# Substitutions in a nanobody against a Knr4/Smi1-like domain-containing protein

Target, a Knr4/Smi1-like domain-containing protein: MEDLIGTQEPQQRITDPAAAVHALERAIPGLVEHRRPEPAPVNWRLLEEGLGTRLPTDYKLLAALYPTFTLGDFLVVGLPAPGAEHRRLHGIRDDLEIVQDWWEADMSIGLRPHPAPGGLLPWAQSNQGDLFLWTTTTAEPDDWPVTVASRNGGWWNYLGGAVQFVAELIDGTLQPWELPPVRPEVIAHRH

Starting nanobody (numbered sequentially, not by an antibody scheme): EVQLVESGGGVVQPGRSLRLSCAASGFILEYKDMHWVRQAPGKGLEWIGWIMAERPTYYNPSLKSLVTISRDDSTNTLYLQMNSLRAEDTAIYYCARGRIVGGRPIFDYWGKGTLVTVSS

In silico complex, binder last:
């Protein structure tokens, strides 16, 4: 049974993408070892046209600086890479099909998948069936909250951006409702 | 039409290694999460591990030191490397396409399996 079990709010939402990435790097000491020497030229036009929406600037900055990485042998933050944007787009579309199936089965707490208004747009997953999504509440992606669809059917919202969410999940400032503790060990996945 | 065809099974001596293949057609393997599962004689299904479309691999903790899952996107082929084989590794080995949803694997396509017999 899927239920909205609550909402968490950061003490202060980080609105500067660089500040959000720096908070993540402070939370995960080994992350900077995987930082690209130069920002990657990701084809955002291809991705955003394929999705029918702009994406949050903190996510875009993160993807420019890092490849897809896994935290604690658990949380996979999917990030597009130059020349592999189609892989990311297909992964998001596959996750959207799961959300569509949930909505049709009355298992998504009444939320539809993007591109429905206010729809869910996936950006990360766990290796145990949790999905991490944006709720696309406004036309401004930098204002979108995070929604956690846990593997046990407990859903919850976080009123900050995705990069800040990961930082605060790791450093313990947010409660990991229905998630295991996520360790800061990083594995980067290059193409 | 989606098809998954396993190969590379056979009789192998204990202590040896074996690599199984899973040839995929009808979809782009690189874009999908893929799994290996086995069934020993008279036993239920045992999940071995998966490779996510984003490239991480995860394994059944009891098998983690003995197996490696990989893929070759240019040939649309999934692999299972098994090392230090034991008699209890005798099973039919399947590849499957699917996701872990709600803590459980859900598969939409299966191969027919390939038999591995570990026997002296």

All structures and binding effects here were computed, not measured.

1. The first design combined Lys32→Arg in CDR1 with Pro56→Ser in CDR2. Lys32 had formed a salt bridge with target Asp94, and Pro56 had rested against target Val76 and His189. Incorporating both was predicted to reduce affinity, so the starting sequence remained the working design. No reliable binding pose emerged, and the effects of the two substitutions could not be separated.

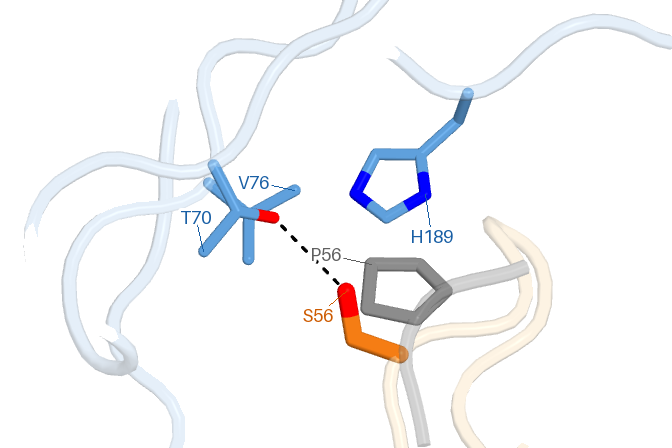
Pro56→Ser near target Thr70, Val76 and His189, with the old side chain gray, the new one orange and target residues blue. Each close-up shows one of several predicted models, with close polar atoms joined by dashes; the description keeps to bonds found in a majority of the models.

2. Gly102→Arg changed a CDR3 residue that had only grazed target Gln128, Gly129 and Arg151. Predicted binding was greatly enhanced, and this mutant became the working design. The arginine lay against target Trp102, Arg151 and Gly153 and hydrogen-bonded to the backbone of target Met107. Its long side chain probably filled space that glycine had left empty, with the polar tip anchoring it.

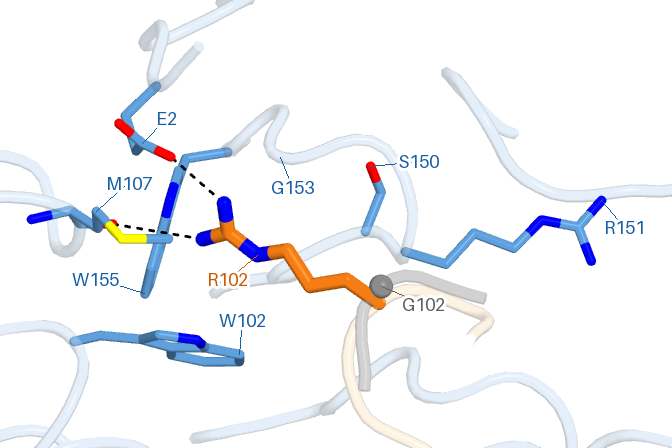
Gly102→Arg among target Trp102, Met107, Arg151 and Gly153.

3. Pro56→Ser was paired with Arg102→Gly, replacing the proline beside target Val76 and His189 and the arginine beside target Trp102. In silico this looked like a major downgrade, and neither was kept. The complex could not be modelled with confidence, though losing the arginine's contacts plausibly explained part of the drop.

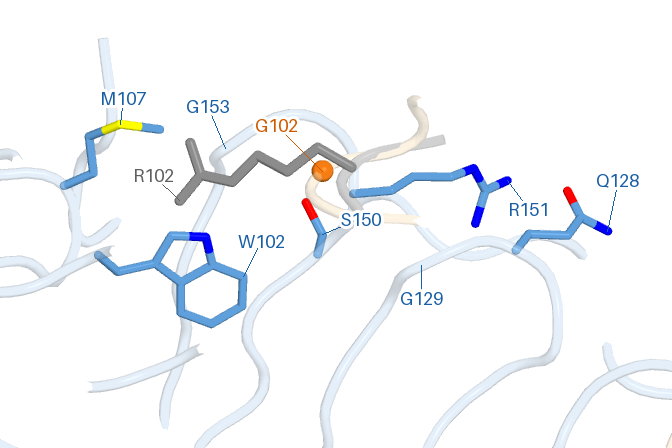
Arg102→Gly near target Trp102, Met107, Gln128 and Arg151.

4. Lys32→Tyr put an aromatic ring in place of the lysine that paired with target Asp94. The change seemed to hurt predicted binding badly, and the working design stayed as it was. Loss of the salt bridge was one possible cause, but there was no dependable pose to check it against.

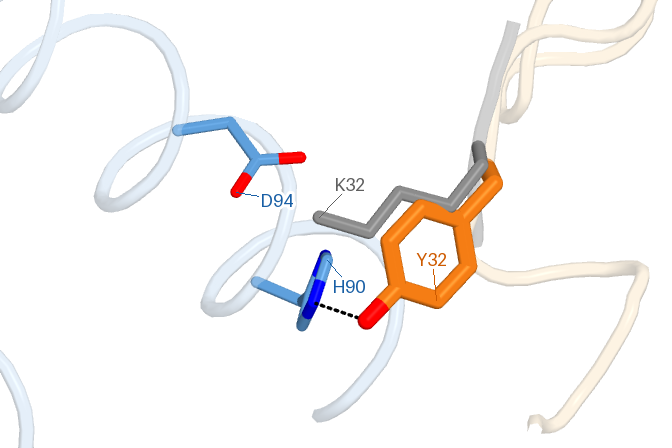
Lys32→Tyr beside target His90 and Asp94.

5. Lys32→Tyr came again, now with Tyr58→Phe in CDR2. Lys32 had paired with target Asp94, while Tyr58 had touched target Asp73 and Asn127. The pair outperformed the working design in the predictions, and both were carried forward. Tyr32 leaned on target His90, and Phe58 contacted target Thr70, Asp73, Val76 and Asn127. Elsewhere, binder Tyr31 gained a backbone hydrogen bond to target His90, binder Glu54 packed against target Arg88, and binder Arg99 formed a salt bridge with target Asp94. Only Phe58 distinguished this design from the previous one, suggesting that removing the hydroxyl let the ring settle better against Thr70 and Val76.

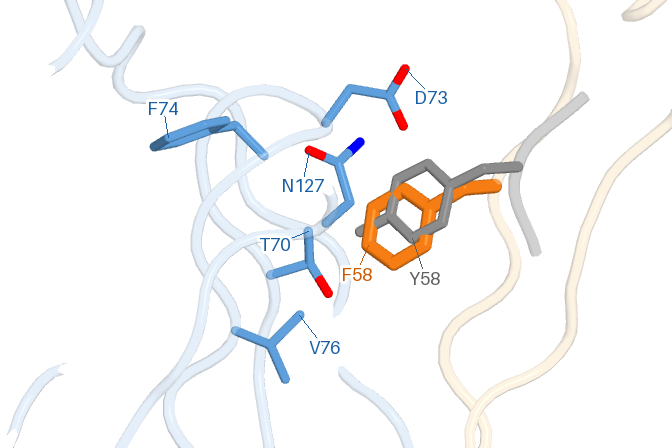
Tyr58→Phe among target Thr70, Asp73, Val76 and Asn127.

6. Met52→Asn in CDR2 was combined with Arg102→Gly. Met52 had touched target Val76 and Gln125, and Arg102 had by now added a salt bridge with target Glu2 to its earlier contacts. The pair made for a far worse predicted binder and was dropped. No credible pose was found. Both substitutions shortened packing side chains, so either could have contributed.

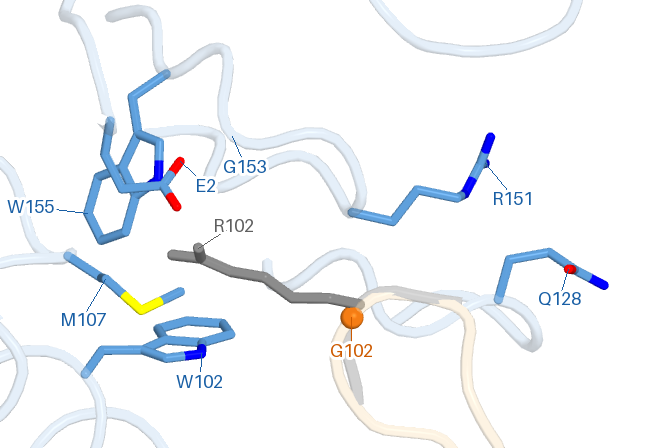
Arg102→Gly near target Glu2, Trp102, Met107 and Arg151.

7. Arg55→Gly removed a CDR2 side chain that had sat close to target Arg87. Incorporating it was predicted to boost affinity, and it joined the working design. Gly55 merely brushed target His189. Binder Tyr32 gained a hydrogen bond to target His90, while binder Glu54 lost its packing against target Arg88. Since glycine added almost no contact, the likely benefit was relief of repulsion between two positive charges.

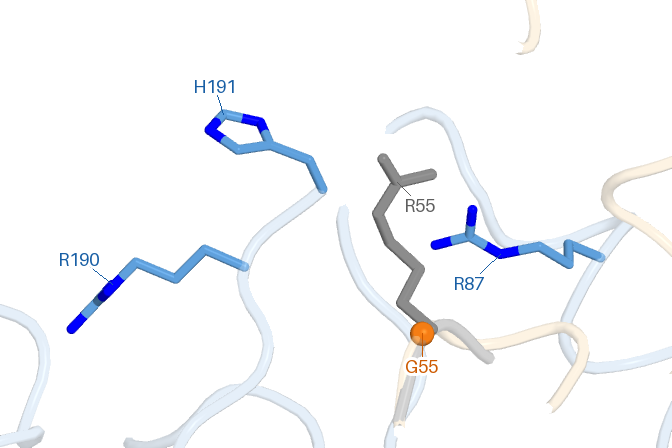
Arg55→Gly near target Arg87, Arg190 and His191.

8. Ile100→Thr altered a CDR3 residue resting on target Gln128. The mutant's computed binding diminished, so isoleucine stayed. Threonine still touched Gln128, but the hydrogen bond from binder Tyr32 to target His90 disappeared. The smaller, more polar side chain may have covered the glutamine less well.

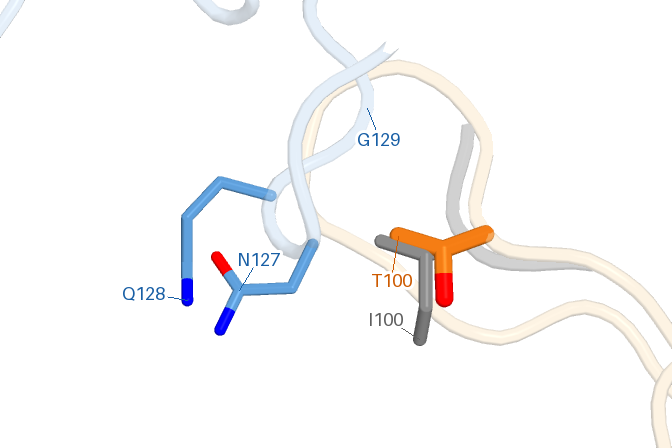
Ile100→Thr beside target Asn127, Gln128 and Gly129.

9. Pro56→Gln and Phe58→Leu replaced two rings that shared target Val76, with Pro56 also touching target His189 and Phe58 reaching target Thr70, Asp73 and Asn127. Checked computationally, the design looked like a steep downgrade and was set aside. It gave no trustworthy pose, perhaps because the packing around Val76 had been disturbed from both sides.

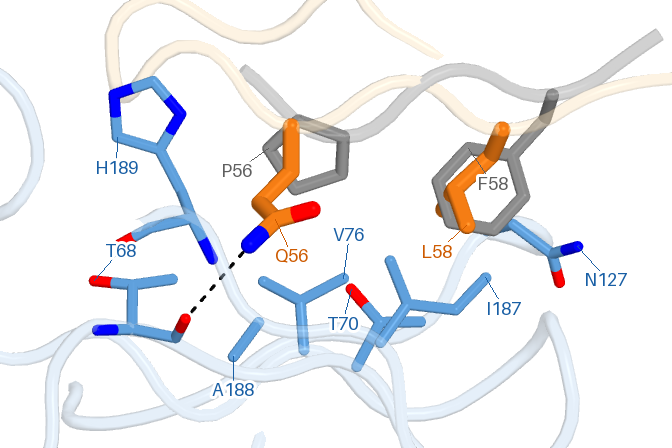
Pro56→Gln and Phe58→Leu near target Thr70, Val76, Asn127 and His189.

10. Phe58→Gly removed the side chain that lay across target Thr70, Asp73, Val76 and Asn127. This seemed to hurt modelled binding severely, and Phe58 was retained. The nanobody could not be placed with confidence, consistent with the ring serving as an anchor for CDR2.

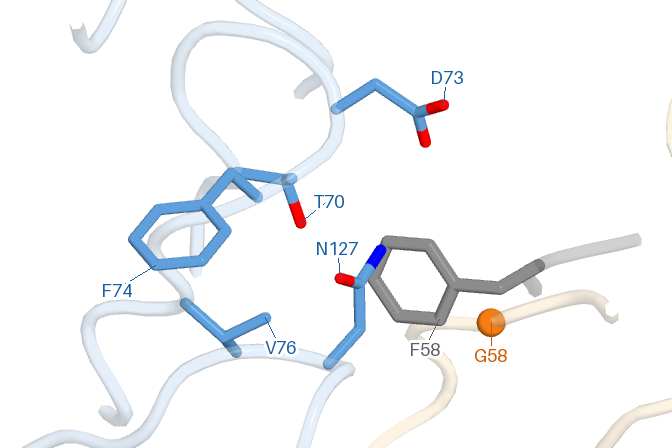
Phe58→Gly among target Thr70, Asp73, Val76 and Asn127.

11. Gly55→Ser and Pro56→Arg changed neighbouring CDR2 residues, the first just reaching target His189 and the second nestled against target Val76 and His189. In the predictions the pair fell far short of the working design and was discarded. No clear pose emerged. A bulky positive side chain replacing rigid proline could have disrupted the loop, but the serine's share remained unknown.

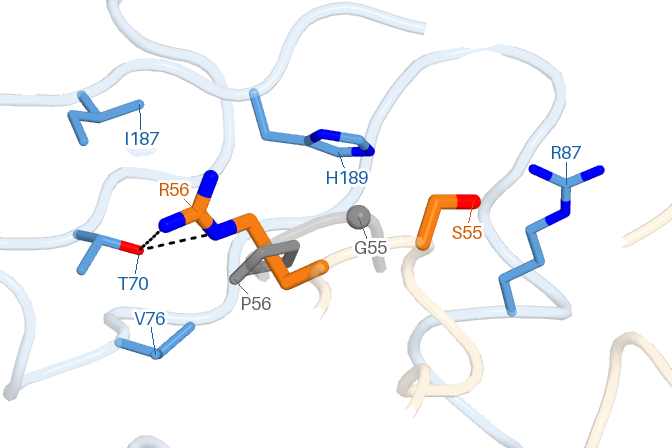
Gly55→Ser and Pro56→Arg near target Val76, Arg87 and His189.

12. Phe58→Leu was made alone, at the position facing target Thr70, Asp73, Val76 and Asn127. It made for a much poorer predicted binder and was not kept. Although there was no reliable pose to inspect, the result suggested that hydrophobicity was not enough, and that this surface preferred a broad, flat ring to a branched chain.

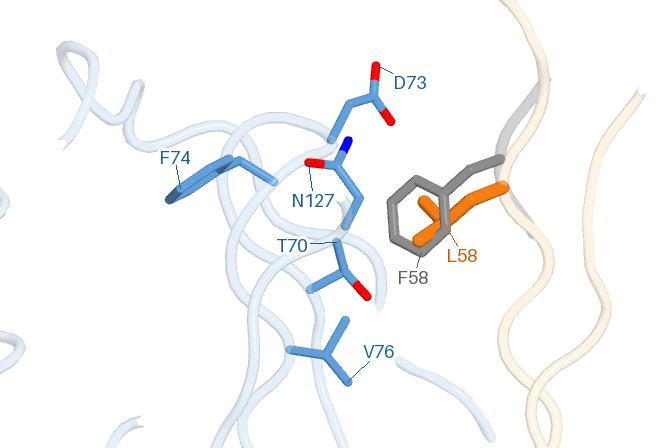
Phe58→Leu among target Thr70, Asp73, Val76 and Asn127.

13. Tyr32→Lys restored the starting residue where tyrosine had packed against and hydrogen-bonded to target His90. Incorporating it was predicted to leave affinity about the same, and the working design kept Tyr32. Lysine regained its salt bridge with target Asp94 and binder Glu54 packed against target Arg88 again, while binder Tyr31 lost its backbone hydrogen bond to His90. With Phe58 and Gly55 present, the two arrangements appeared to be a roughly even trade.

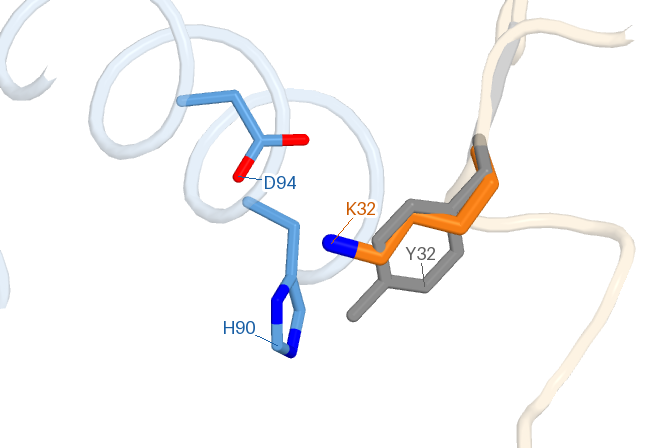
Tyr32→Lys beside target His90 and Asp94.

14. Thr57→Ala trimmed a CDR2 residue that had made only glancing contact with target Asp73. Predicted binding diminished in this mutant, so threonine stayed. Alanine made no consistent target contact, binder Tyr32 lost its hydrogen bond to target His90, and binder Glu54 gained packing against target Arg88. These contacts did not clearly explain the decline.

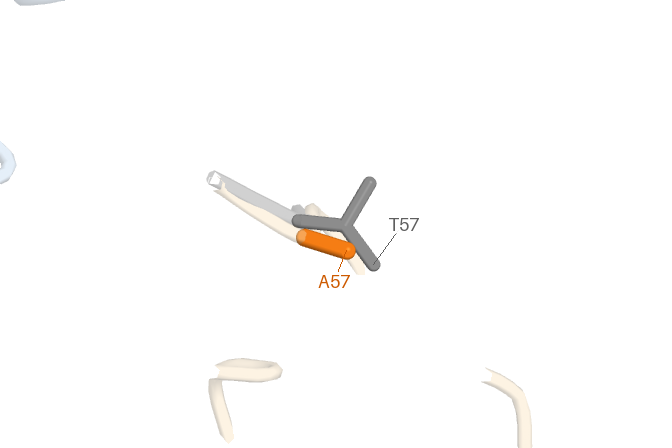
Thr57→Ala, with no target residue near enough to be drawn.

15. Tyr32→Glu was combined with Ile100→Leu, at positions touching target His90 and Gln128 respectively. In silico the pair looked like a large downgrade and was rejected. Glu32 hydrogen-bonded to His90 but brought a negative charge close to target Asp94, while Leu100 still met Gln128. Binder Arg99 traded its hydrogen bond to target Gln125 for one to the Asp94 backbone, and binder Arg102 lost its packing against target Gly153. Charge repulsion and a shifted CDR3 were both plausible causes, and neither substitution was tested alone.

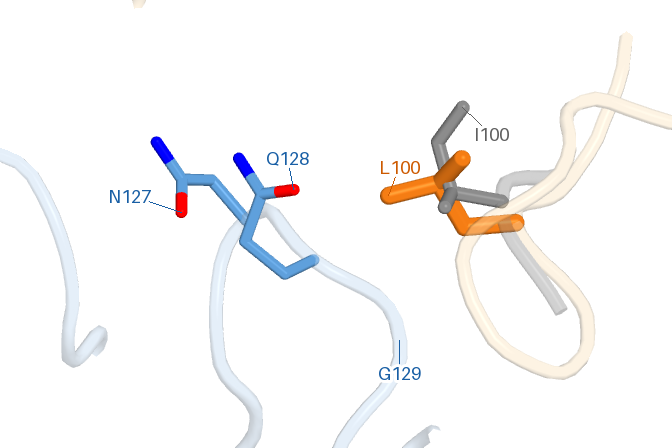
Ile100→Leu beside target Asn127, Gln128 and Gly129.

16. Tyr31→His changed a CDR1 ring that spanned His86, Arg87 and His90 on a target helix. The change seemed to hurt computed binding, and Tyr31 was kept. Histidine preserved the packing against Arg87 and His90 and the backbone hydrogen bond to His90, but it no longer reached His86, probably because it was smaller.

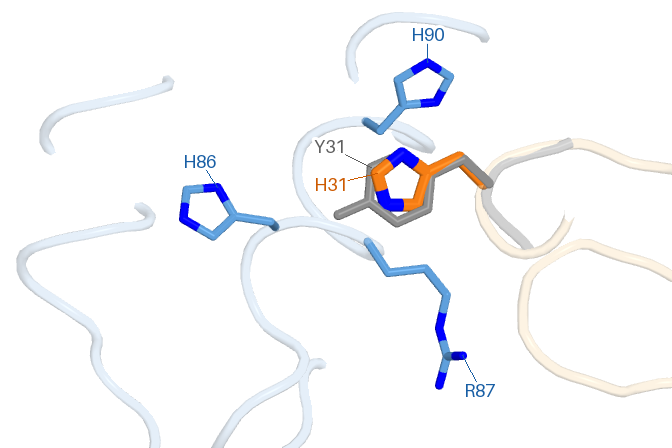
Tyr31→His alongside target His86, Arg87 and His90.

17. Ile100→Asn placed an amide where isoleucine had rested on target Gln128. It made for a far weaker predicted binder, leaving the working design unchanged. Asn100 hydrogen-bonded to the backbone of target Asn127, but binder Arg99 lost its hydrogen bond to target Gln125, and binder Val101 came away from target Ile98 and Trp102. Together with the threonine result, this suggested that nonpolar bulk here helped seat CDR3.

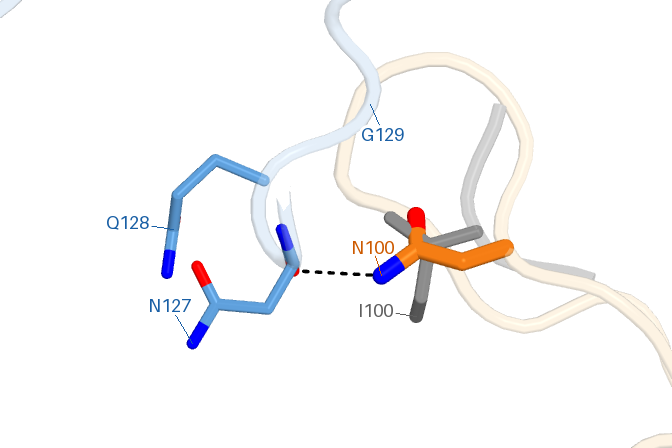
Ile100→Asn beside target Asn127, Gln128 and Gly129.

The best design overall was design 7, carrying Lys32→Tyr, Arg55→Gly, Tyr58→Phe and Gly102→Arg. Its predicted binding ranked far above that of the start, and its interface was modelled with confidence.

Final sequence: EVQLVESGGGVVQPGRSLRLSCAASGFILEYYDMHWVRQAPGKGLEWIGWIMAEGPTFYNPSLKSLVTISRDDSTNTLYLQMNSLRAEDTAIYYCARGRIVRGRPIFDYWGKGTLVTVSS

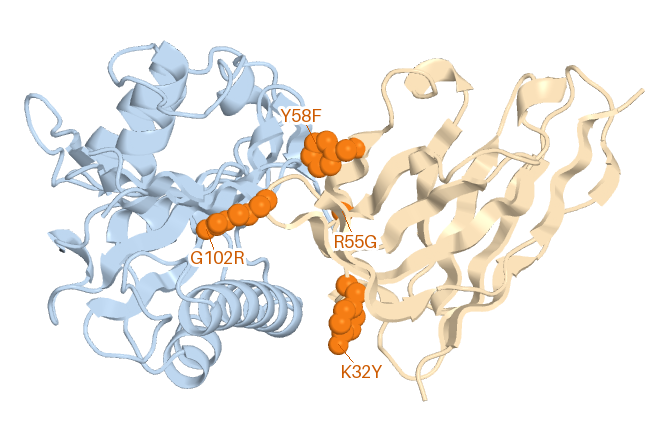
The whole final complex, with the target pale blue, the binder pale orange and the side chains that differ from the start as orange spheres.

Against this target, the predictions most clearly favored two binder anchors: arginine at 102, reaching target Trp102 and the Met107 backbone, and phenylalanine at 58, lying over target Thr70 and Val76. They also preferred isoleucine at 100 against target Gln128, tyrosine at 31 along the target helix, threonine at 57, and glycine over arginine at 55. Position 32 accepted tyrosine or lysine once Phe58 and Gly55 were in place.

Binder Met52 and Pro56 both packed against target Val76 and looked worth keeping, although they were only changed alongside other residues. Binder Glu30, Glu54, Lys64 and Arg99 formed modelled salt bridges with target Arg87, Arg88, Asp73 and Asp95 respectively, but were never varied.

The predictions argued against leucine or glycine at 58, glycine at 102, polar side chains at 100, a positive charge at 55 near target Arg87 and, less certainly, a negative charge at 32 near target Asp94.